# Side-chain changes in a minibinder against arsenate reductase

The target is arsenate reductase from Flavobacteriales, possibly a single domain of it: MELKSKQYSLLHNPRCKTSREGLEFLKSKRIEFDTILYLKNKLSKREIEILIDKSGLKPINLIRKQEKIWKELFEPKLLSKNEIIQAIFDHPKLMQRPFFISKTKAILANPPEECLKILLH

The starting minibinder is: NQEERRQQHDRLMIVMDWLEERNRRQPSPAVARAIRDARRYDAAYRKSARLKAAGLEFEDITDADLDEMLRRLARELLAVL

The predicted pose of the binder on its target:
């Protein structure tokens, strides 16, 4: 399984306007990247943990708290990191997107120009 | 590593081009100075590559020079984002 043939990857949801804007920004800058359709090809728990670590975000900030599933199943609970990982694994739609990912870092590409921060790492 | 260095140079140019476009809309002396320095670095990089390809003596650009230019552009990028 060749998951990362290029230096960068974009965790993408084609049905999301914000995710499409991130994709178009990267294309407009002629940045080579692999696209990962994480709703079609689920991330493993280990891959989600790596994403959290690379992002430097508090785990809770990877959650789209406006999702009905989050409000129904998890609010107002305070979840540990492992419980956040499990929630995203069970319900991939909960994950913030899009993420632009390098070997060492990940950034939420909203607004899209945030991607530039990874290029200078 | 020459490939990593080339990739870093390419990334430098992408960010420099973006900052230049933004600087036309919202001018900043600090950004203009960083762009000018990055362009000077790029010219030296291209000259070194041409001389190397021709088999002539040249003063190679160091990894430290590239790292310093990346740090300067990163600082200006973070200030405007």
């Amino acid at each position: 399984m060749e998951l990362k043939s290029k230096q960068y990857s974009l965790l993408h949801n084609p049905r999301c306007k914000t995710s499409r804007e991130g994709l178009e920004f990267l294309k407009s800058k002629r940045i080579e990247f692999d696209t990962i359709l994480y709703l079609k090809n689920k991330l493993s728990k280990r891959e989600i943990e790596i994403l959290i670590d690379k992002s430097g975000l508090k785990p809770i900030n990877l959650i789209r708290k406006q999702e009905k599933i989050w409000k129904e199943l998890f609010e107002p609970k305070l979840l540990s990191k492992n419980e956040i990982i499990q929630a995203i694994f069970d319900h991939p739609k909960l994950m913030q997107r899009p993420f632009f990912i390098s070997k060492t870092k990940a950034i939420l590409a909203n607004p899209p120009e945030e991607c530039l921060k990874i290029l200078l790492h | 590593n020459q490939e990593e260095r080339r990739q870093q140079h390419d990334r430098l140019m992408i960010v420099m081009d973006w900052l230049e476009e933004r600087n036309r809309r919202q001018p900043s002396p600090a950004v203009a100075r960083a762009i000018r320095d990055a362009r000077r670095y790029d010219a030296a990089y291209r000259k070194s590559a041409r001389l190397k390809a021709a088999g002539l003596e040249f003063e190679d650009i160091t990894d430290a020079d590239l790292d310093e230019m990346l740090r300067r552009l990163a600082r200006e990028l973070l200030a405007v984002l």

All structures and binding effects here are computed rather than measured, so they may be mistaken.

## 1. L77K + L81M

Binder L77, in helix 3, rests against target L116 and L120, while binder L81, at the chain's end, lies against target E113 and K117. The mutant is inferior by the score, and the starting design remains the incumbent, the best so far and the basis for the next mutant. No reliable binding mode emerges. A charged lysine beside two leucines is a plausible cause, though the methionine may contribute.

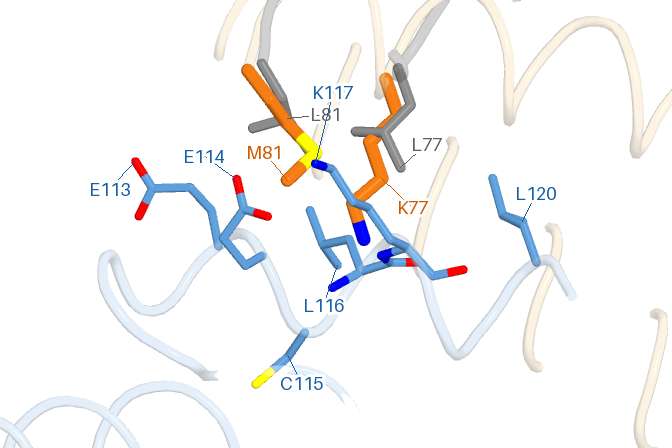
L77K + L81M laid onto the earlier design's pose, with old side chains in gray, new ones in orange, and target E113, E114, C115, L116, K117 and L120 in blue. Throughout, dashed lines are the polar contacts of just the one model drawn; the text follows the consensus of the predictions, so the two can differ.

## 2. V15P + L77V

Binder V15, in helix 1, contacts target L119 and L120, and binder L77 contacts target L116 and L120. Predicted affinity is lower, and the binder cannot be placed with confidence. Proline lacks the backbone NH that a helix needs for hydrogen bonding, so it may distort helix 1. The branched valine is also a poorer helix former than leucine.

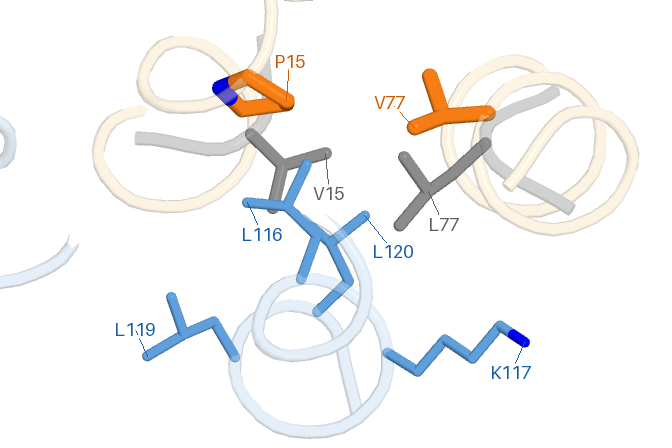
V15P + L77V with target L116, K117, L119 and L120.

## 3. Q7R

Binder Q7, in helix 1, only grazes the target's own Q7. With arginine here, predicted affinity is about the same, and the incumbent stays. The new side chain makes equally faint contact, while binder L77 loses its packing against target L120. The added length and positive charge apparently find no useful partner.

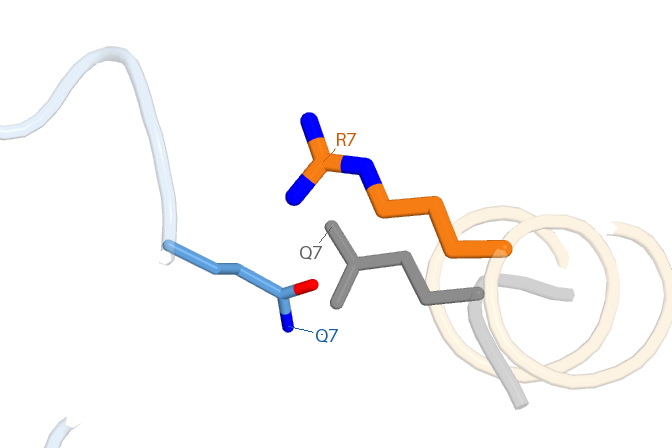
Binder change Q7R beside target Q7.

## 4. I14Y + L73V

Binder I14, in helix 1, sits against target L119, and binder L73, in helix 3, brushes target L120. Together these changes are expected to hurt. The modelled complex is too uncertain to supply new contacts. Tyrosine may be too bulky for the space isoleucine fills, but its effect cannot be separated from that of the valine.

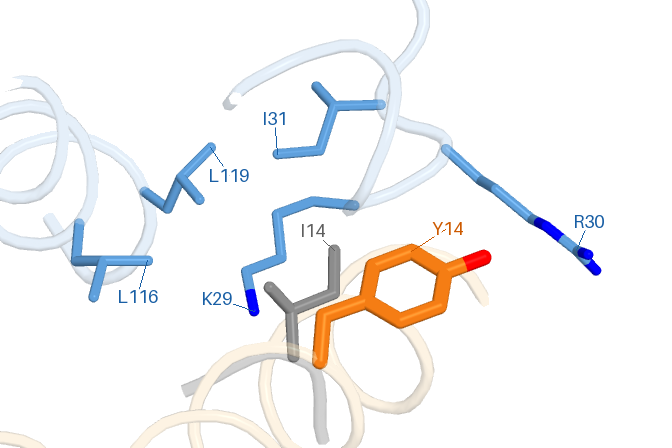
I14Y with target K29, R30, I31, L116 and L119.

## 5. R11F + I14L

In helix 1, binder R11 hydrogen-bonds to the backbone of target L119 and also packs against that residue, as does binder I14. The pair is predicted to be damaging, with no dependable pose. Phenylalanine's side chain cannot donate the hydrogen bond, which is a likely cost. Leucine keeps position 14 hydrophobic, although its different branching could also matter.

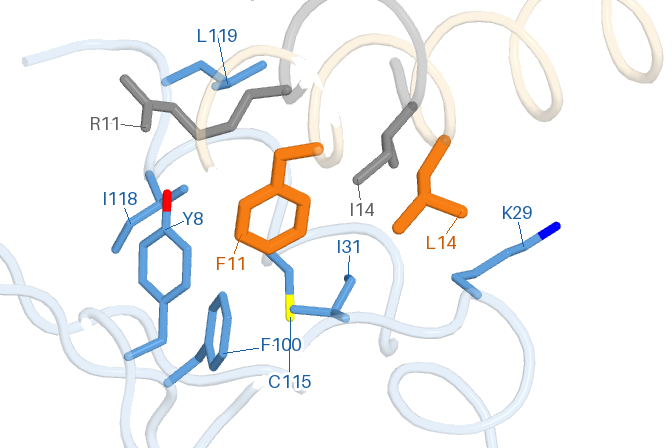
R11F + I14L with target Y8, K29, I31, F100, C115, I118 and L119.

## 6. Q7E + A34V

Binder Q7 skims target Q7, and binder A34, in helix 2, has no consistent target contact. The changes are predicted to be tolerated, without a gain, and are not kept. E7 touches target Q7 just as lightly. Elsewhere, binder L78 gains target L120 and binder L81 trades target E113 for L116, while binder A74 and L77 lose target L120 and L116, respectively. These shifts may roughly cancel.

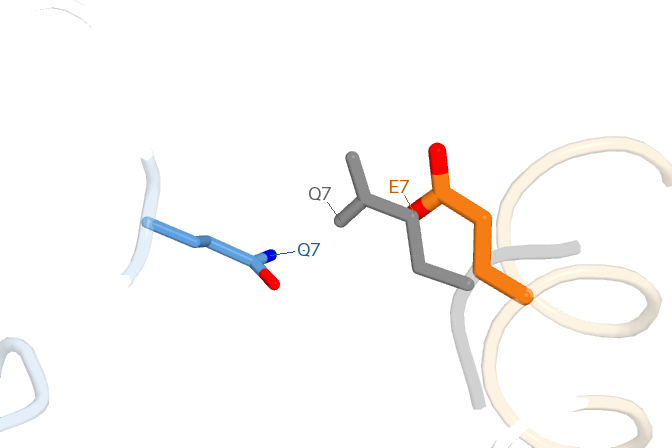
Binder change Q7E beside target Q7.

## 7. E21Q + E57P

Neither binder E21, in helix 1, nor binder E57, in a loop, contacts the target consistently. By the score, the mutant is level with the incumbent, which stays. Q21 just reaches target K29, and P57 finds no steady partner. Presumably little is at stake in either charge here, and a loop often accommodates proline more easily than a helix does.

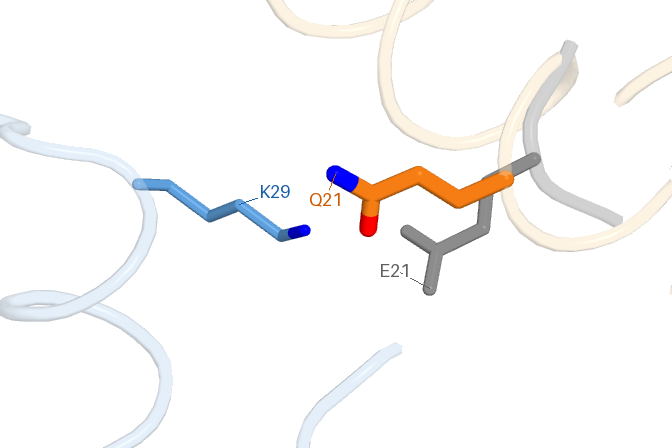
E21Q with target K29.

## 8. L77P + L81S

These changes replace the binder leucines that cover target L116 and L120 (L77) and target E113 and K117 (L81). Predicted affinity falls, and the bound arrangement is unresolved. Proline probably disturbs the end of helix 3, while the small, polar serine offers little of leucine's packing surface. Either could account for the loss.

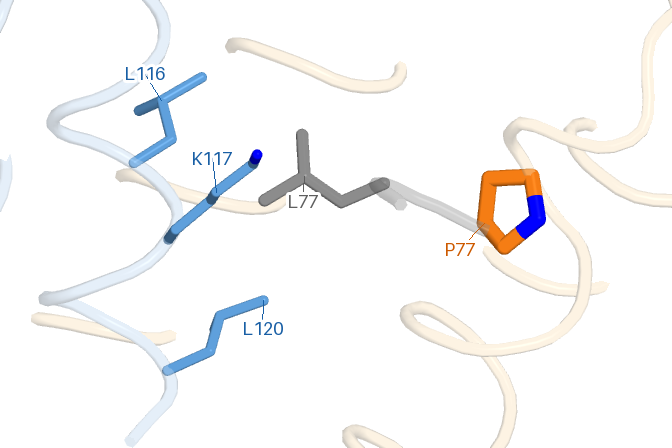
L77P laid onto the earlier design's pose, with target L116, K117 and L120.

## 9. V15Y + A74F

Binder V15 meets target L119 and L120, and binder A74 meets that same L120 from helix 3. The mutant scores as inferior to the incumbent and has no trustworthy pose. Since both small side chains converge on one target leucine, two aromatic rings may simply crowd it.

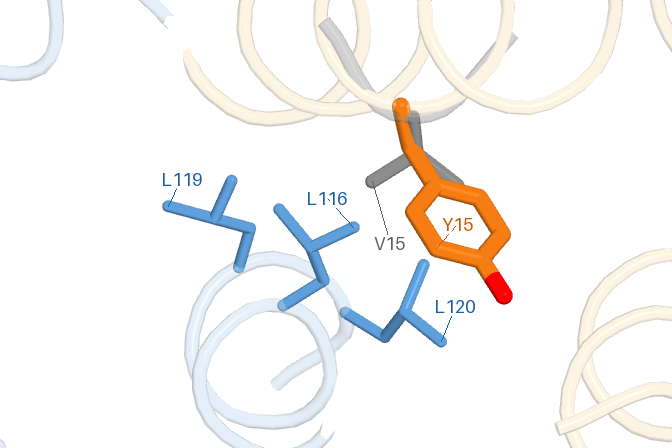
V15Y with target L116, L119 and L120.

## 10. I14Y + L73W

Binder I14 leans on target L119, while binder L73 makes only glancing contact with target L120. This combination is expected to hurt, and the binder's placement is uncertain. I14Y has now lost alongside both a smaller and a larger residue at 73. That casts suspicion on the tyrosine, although neither mutant tests it alone.

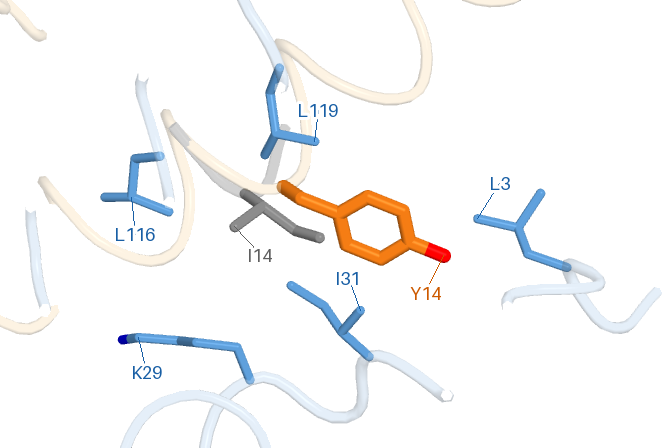
I14Y with target L3, K29, I31, L116 and L119.

## 11. W18F

Binder W18, in helix 1, lies against target F25, E113 and L116. Phenylalanine is predicted to be tolerated, with no clear advantage, so the incumbent keeps tryptophan. F18 retains the same partners, suggesting that a single ring can cover this patch. Binder I14 also gains target I31, binder L78 gains target L120, and binder E21 forms a salt bridge with target K29, while binder V15 loses target L120.

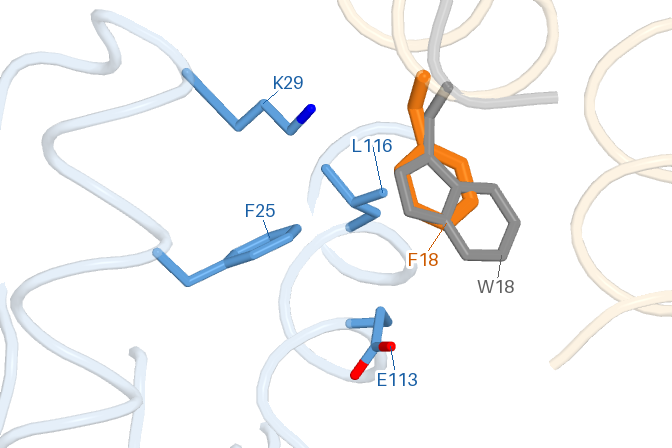
W18F with target F25, K29, E113 and L116.

## 12. V15M + L78D

Binder V15 nestles against target L119 and L120, and binder L78, in helix 3, lies along target K117. Predicted affinity is lower, with no convincing bound structure. Aspartate might seem a match for lysine, but it is short, favors helices poorly and cannot replace leucine's nonpolar surface. The longer methionine may also fit badly.

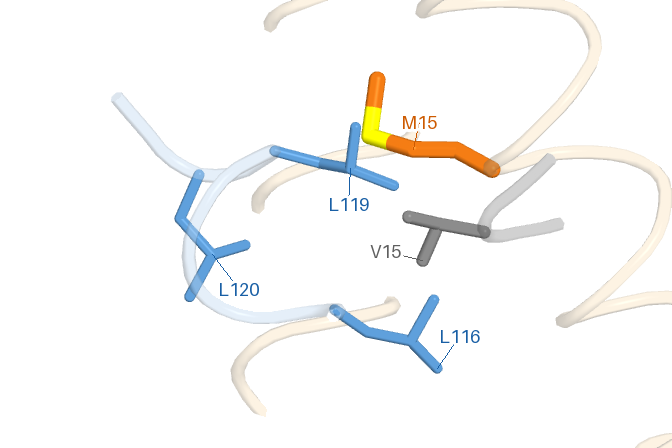
V15M with target L116, L119 and L120.

## 13. W18Y + L77A

Binder W18 covers target F25, E113 and L116, and binder L77 touches that same L116 as well as target L120. The mutant is far superior by the score and becomes the incumbent, carrying both changes forward.

Y18 keeps tryptophan's partners, whereas A77 scarcely reaches target L120. Binder I14 gains target I31, binder L78 gains target L120, and binder E21 forms a salt bridge with target K29. Binder L81 loses target E113.

Less bulk around target L116 may let both helices settle more comfortably. However, W18F produces the same added contacts without a predicted benefit, so those alone do not explain the jump. The tyrosine, the alanine or their combination could be responsible.

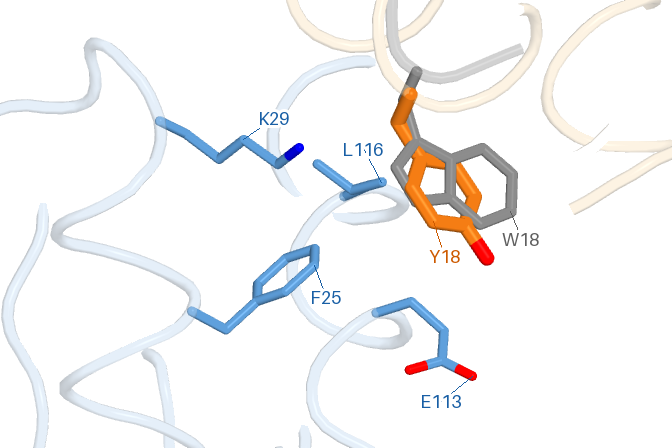
W18Y with target F25, K29, E113 and L116.

## 14. Q7D + L70F

In the new incumbent, neither binder Q7 nor binder L70, in helix 3, has a lasting target contact. The pair is predicted to be advantageous, and both changes are kept. D7 lightly touches target Q7, while F70 has no regular partner on the target, so the contacts explain little. An effect on the binder's internal packing is possible, but neither change can be credited alone.

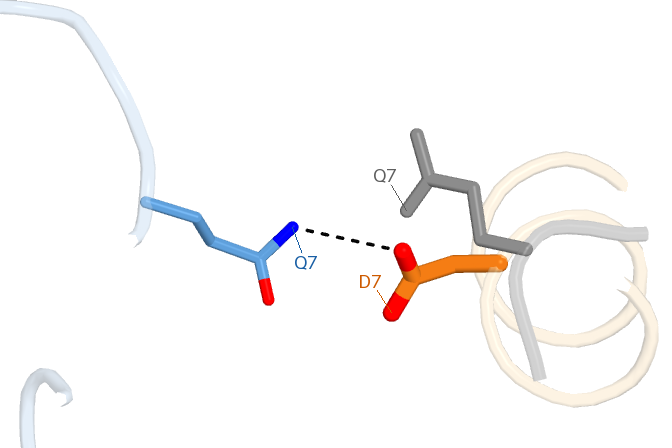
Binder change Q7D beside target Q7.

## 15. R11F + E21D

Binder R11 packs against target L119 and hydrogen-bonds to its backbone, while binder E21 now pairs with target K29. Predicted affinity is much lower. F11 lies against target Y8 and L119 without the hydrogen bond, and the shorter D21 loses the salt bridge. Binder I14 also loses target I31 and L119, and binder V15 loses target L119. The two polar links may therefore help hold the hydrophobic middle of helix 1 in place.

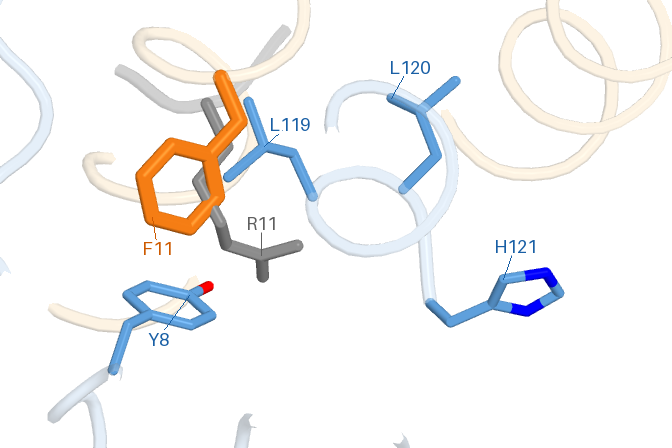
R11F with target Y8, L119, L120 and H121.

## 16. A74G + L81P

Binder A74 sits against target L120, and binder L81 now rests on target L116 and K117. These changes are expected to hurt badly. G74 only brushes target K117 and L120, and P81 holds no steady contact. Binder F70 and L73 pick up target L120, and binder L78 picks up target L116, apparently without compensating. Lost packing is a likely cause, and both glycine and proline could loosen the binder's C-terminal end.

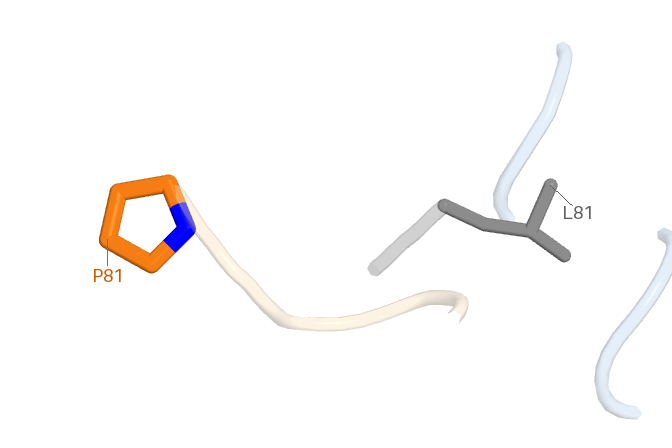
L81P with the old binder laid onto the new pose and no target residue near enough to draw.

## 17. Y18M

In the incumbent, binder Y18 contacts target F25, K29, E113 and L116. This single change is predicted to be severely damaging, and no credible pose remains. Methionine is hydrophobic but flexible, and lacks a broad, flat face. Since tryptophan, phenylalanine and tyrosine all cover this patch in the models, an aromatic ring seems to be what matters.

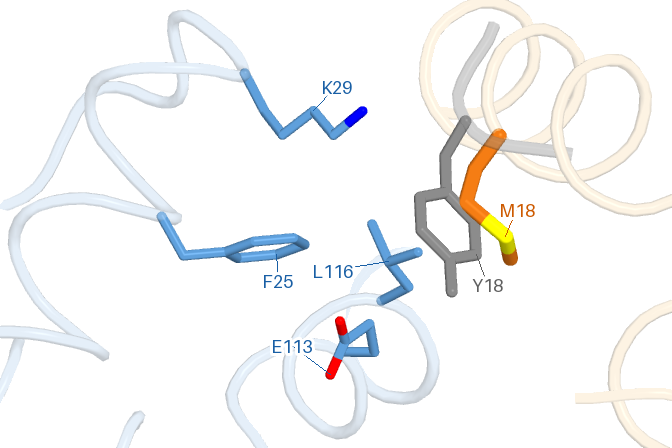
Y18M with target F25, K29, E113 and L116.

## 18. A49V + L78R

Binder A49, in helix 2, has no persistent target contact, whereas binder L78 lies against target K117 and L120. By the score, the mutant is far inferior. V49 still has no steady partner. R78 keeps target L120 and adds a hydrogen bond to its backbone, but loses target K117. Placing a positive charge near that lysine may cost more than the bond returns, though an effect of V49 on the fold cannot be excluded.

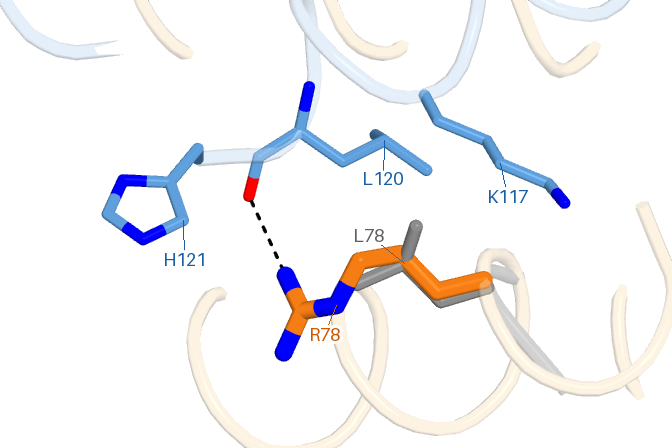
L78R with target K117, L120 and H121.

## 19. K52Q

Binder K52 sits in helix 2 and makes no sustained contact with the target. Predicted affinity is higher with glutamine, and this mutant becomes the incumbent. Q52 makes no sustained contact either, so the contacts do not explain the gain. Removing a positive charge could act indirectly, through the binder's fold or overall electrostatics.

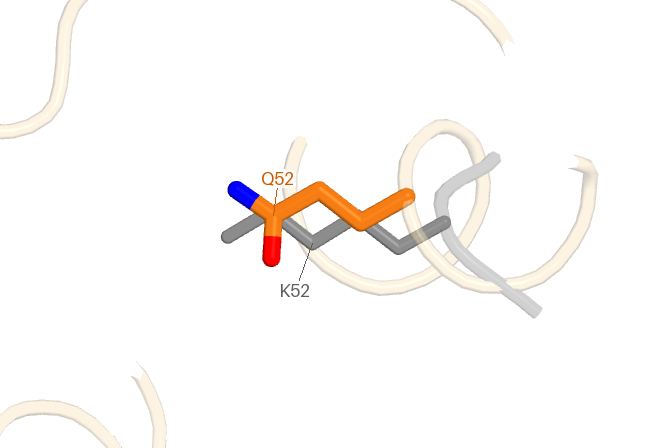
K52Q, with no target residue close enough to be shown.

## The resulting design and what the target favors

The best design overall carries Q7D + W18Y + K52Q + L70F + L77A. It is far superior to the start by the score, and its interface is predicted with confidence.

Its sequence is: NQEERRDQHDRLMIVMDYLEERNRRQPSPAVARAIRDARRYDAAYRKSARLQAAGLEFEDITDADLDEMFRRLAREALAVL

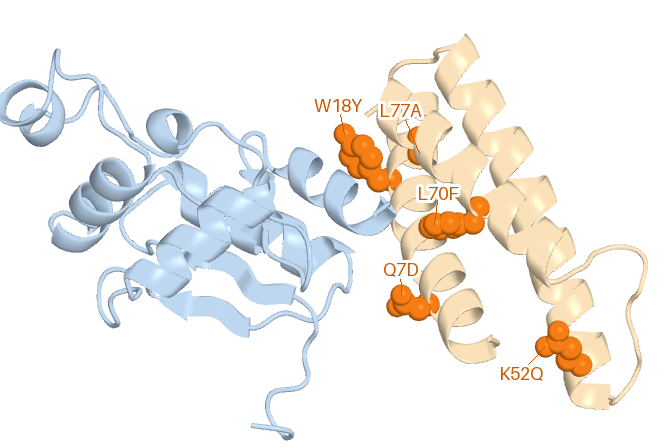
The whole final complex, with the target in pale blue, the binder in pale orange and side chains that differ from the start as orange spheres.

The predictions favor a binder that covers target L116, L119 and L120 with closely fitting nonpolar side chains. On helix 1, that means an aromatic ring at 18, here tyrosine against target F25, K29, E113 and L116, together with compact I14 and V15. Toward the C-terminus, small A74 meets target L120, while L78 and L81 lie along target K117 and the neighboring leucines. Alanine is favored at binder position 77, at least alongside Y18.

Polar links flank this patch in the final model. Binder R11 hydrogen-bonds to the backbone of target L119, and binder E21 forms a salt bridge with target K29. Binder D7 hydrogen-bonds to target Q7, although this position appears tolerant of either charge. Binder Q52 and F70 are retained without a clear interface role.

The predictions argue most directly against losing the ring at binder position 18. From paired changes, and so less certainly, they also disfavor bulky rings at 14, 15 and 74, charges at 77 and 78, and proline or glycine in the contacting helices, as well as giving up the polar links made by R11 and E21.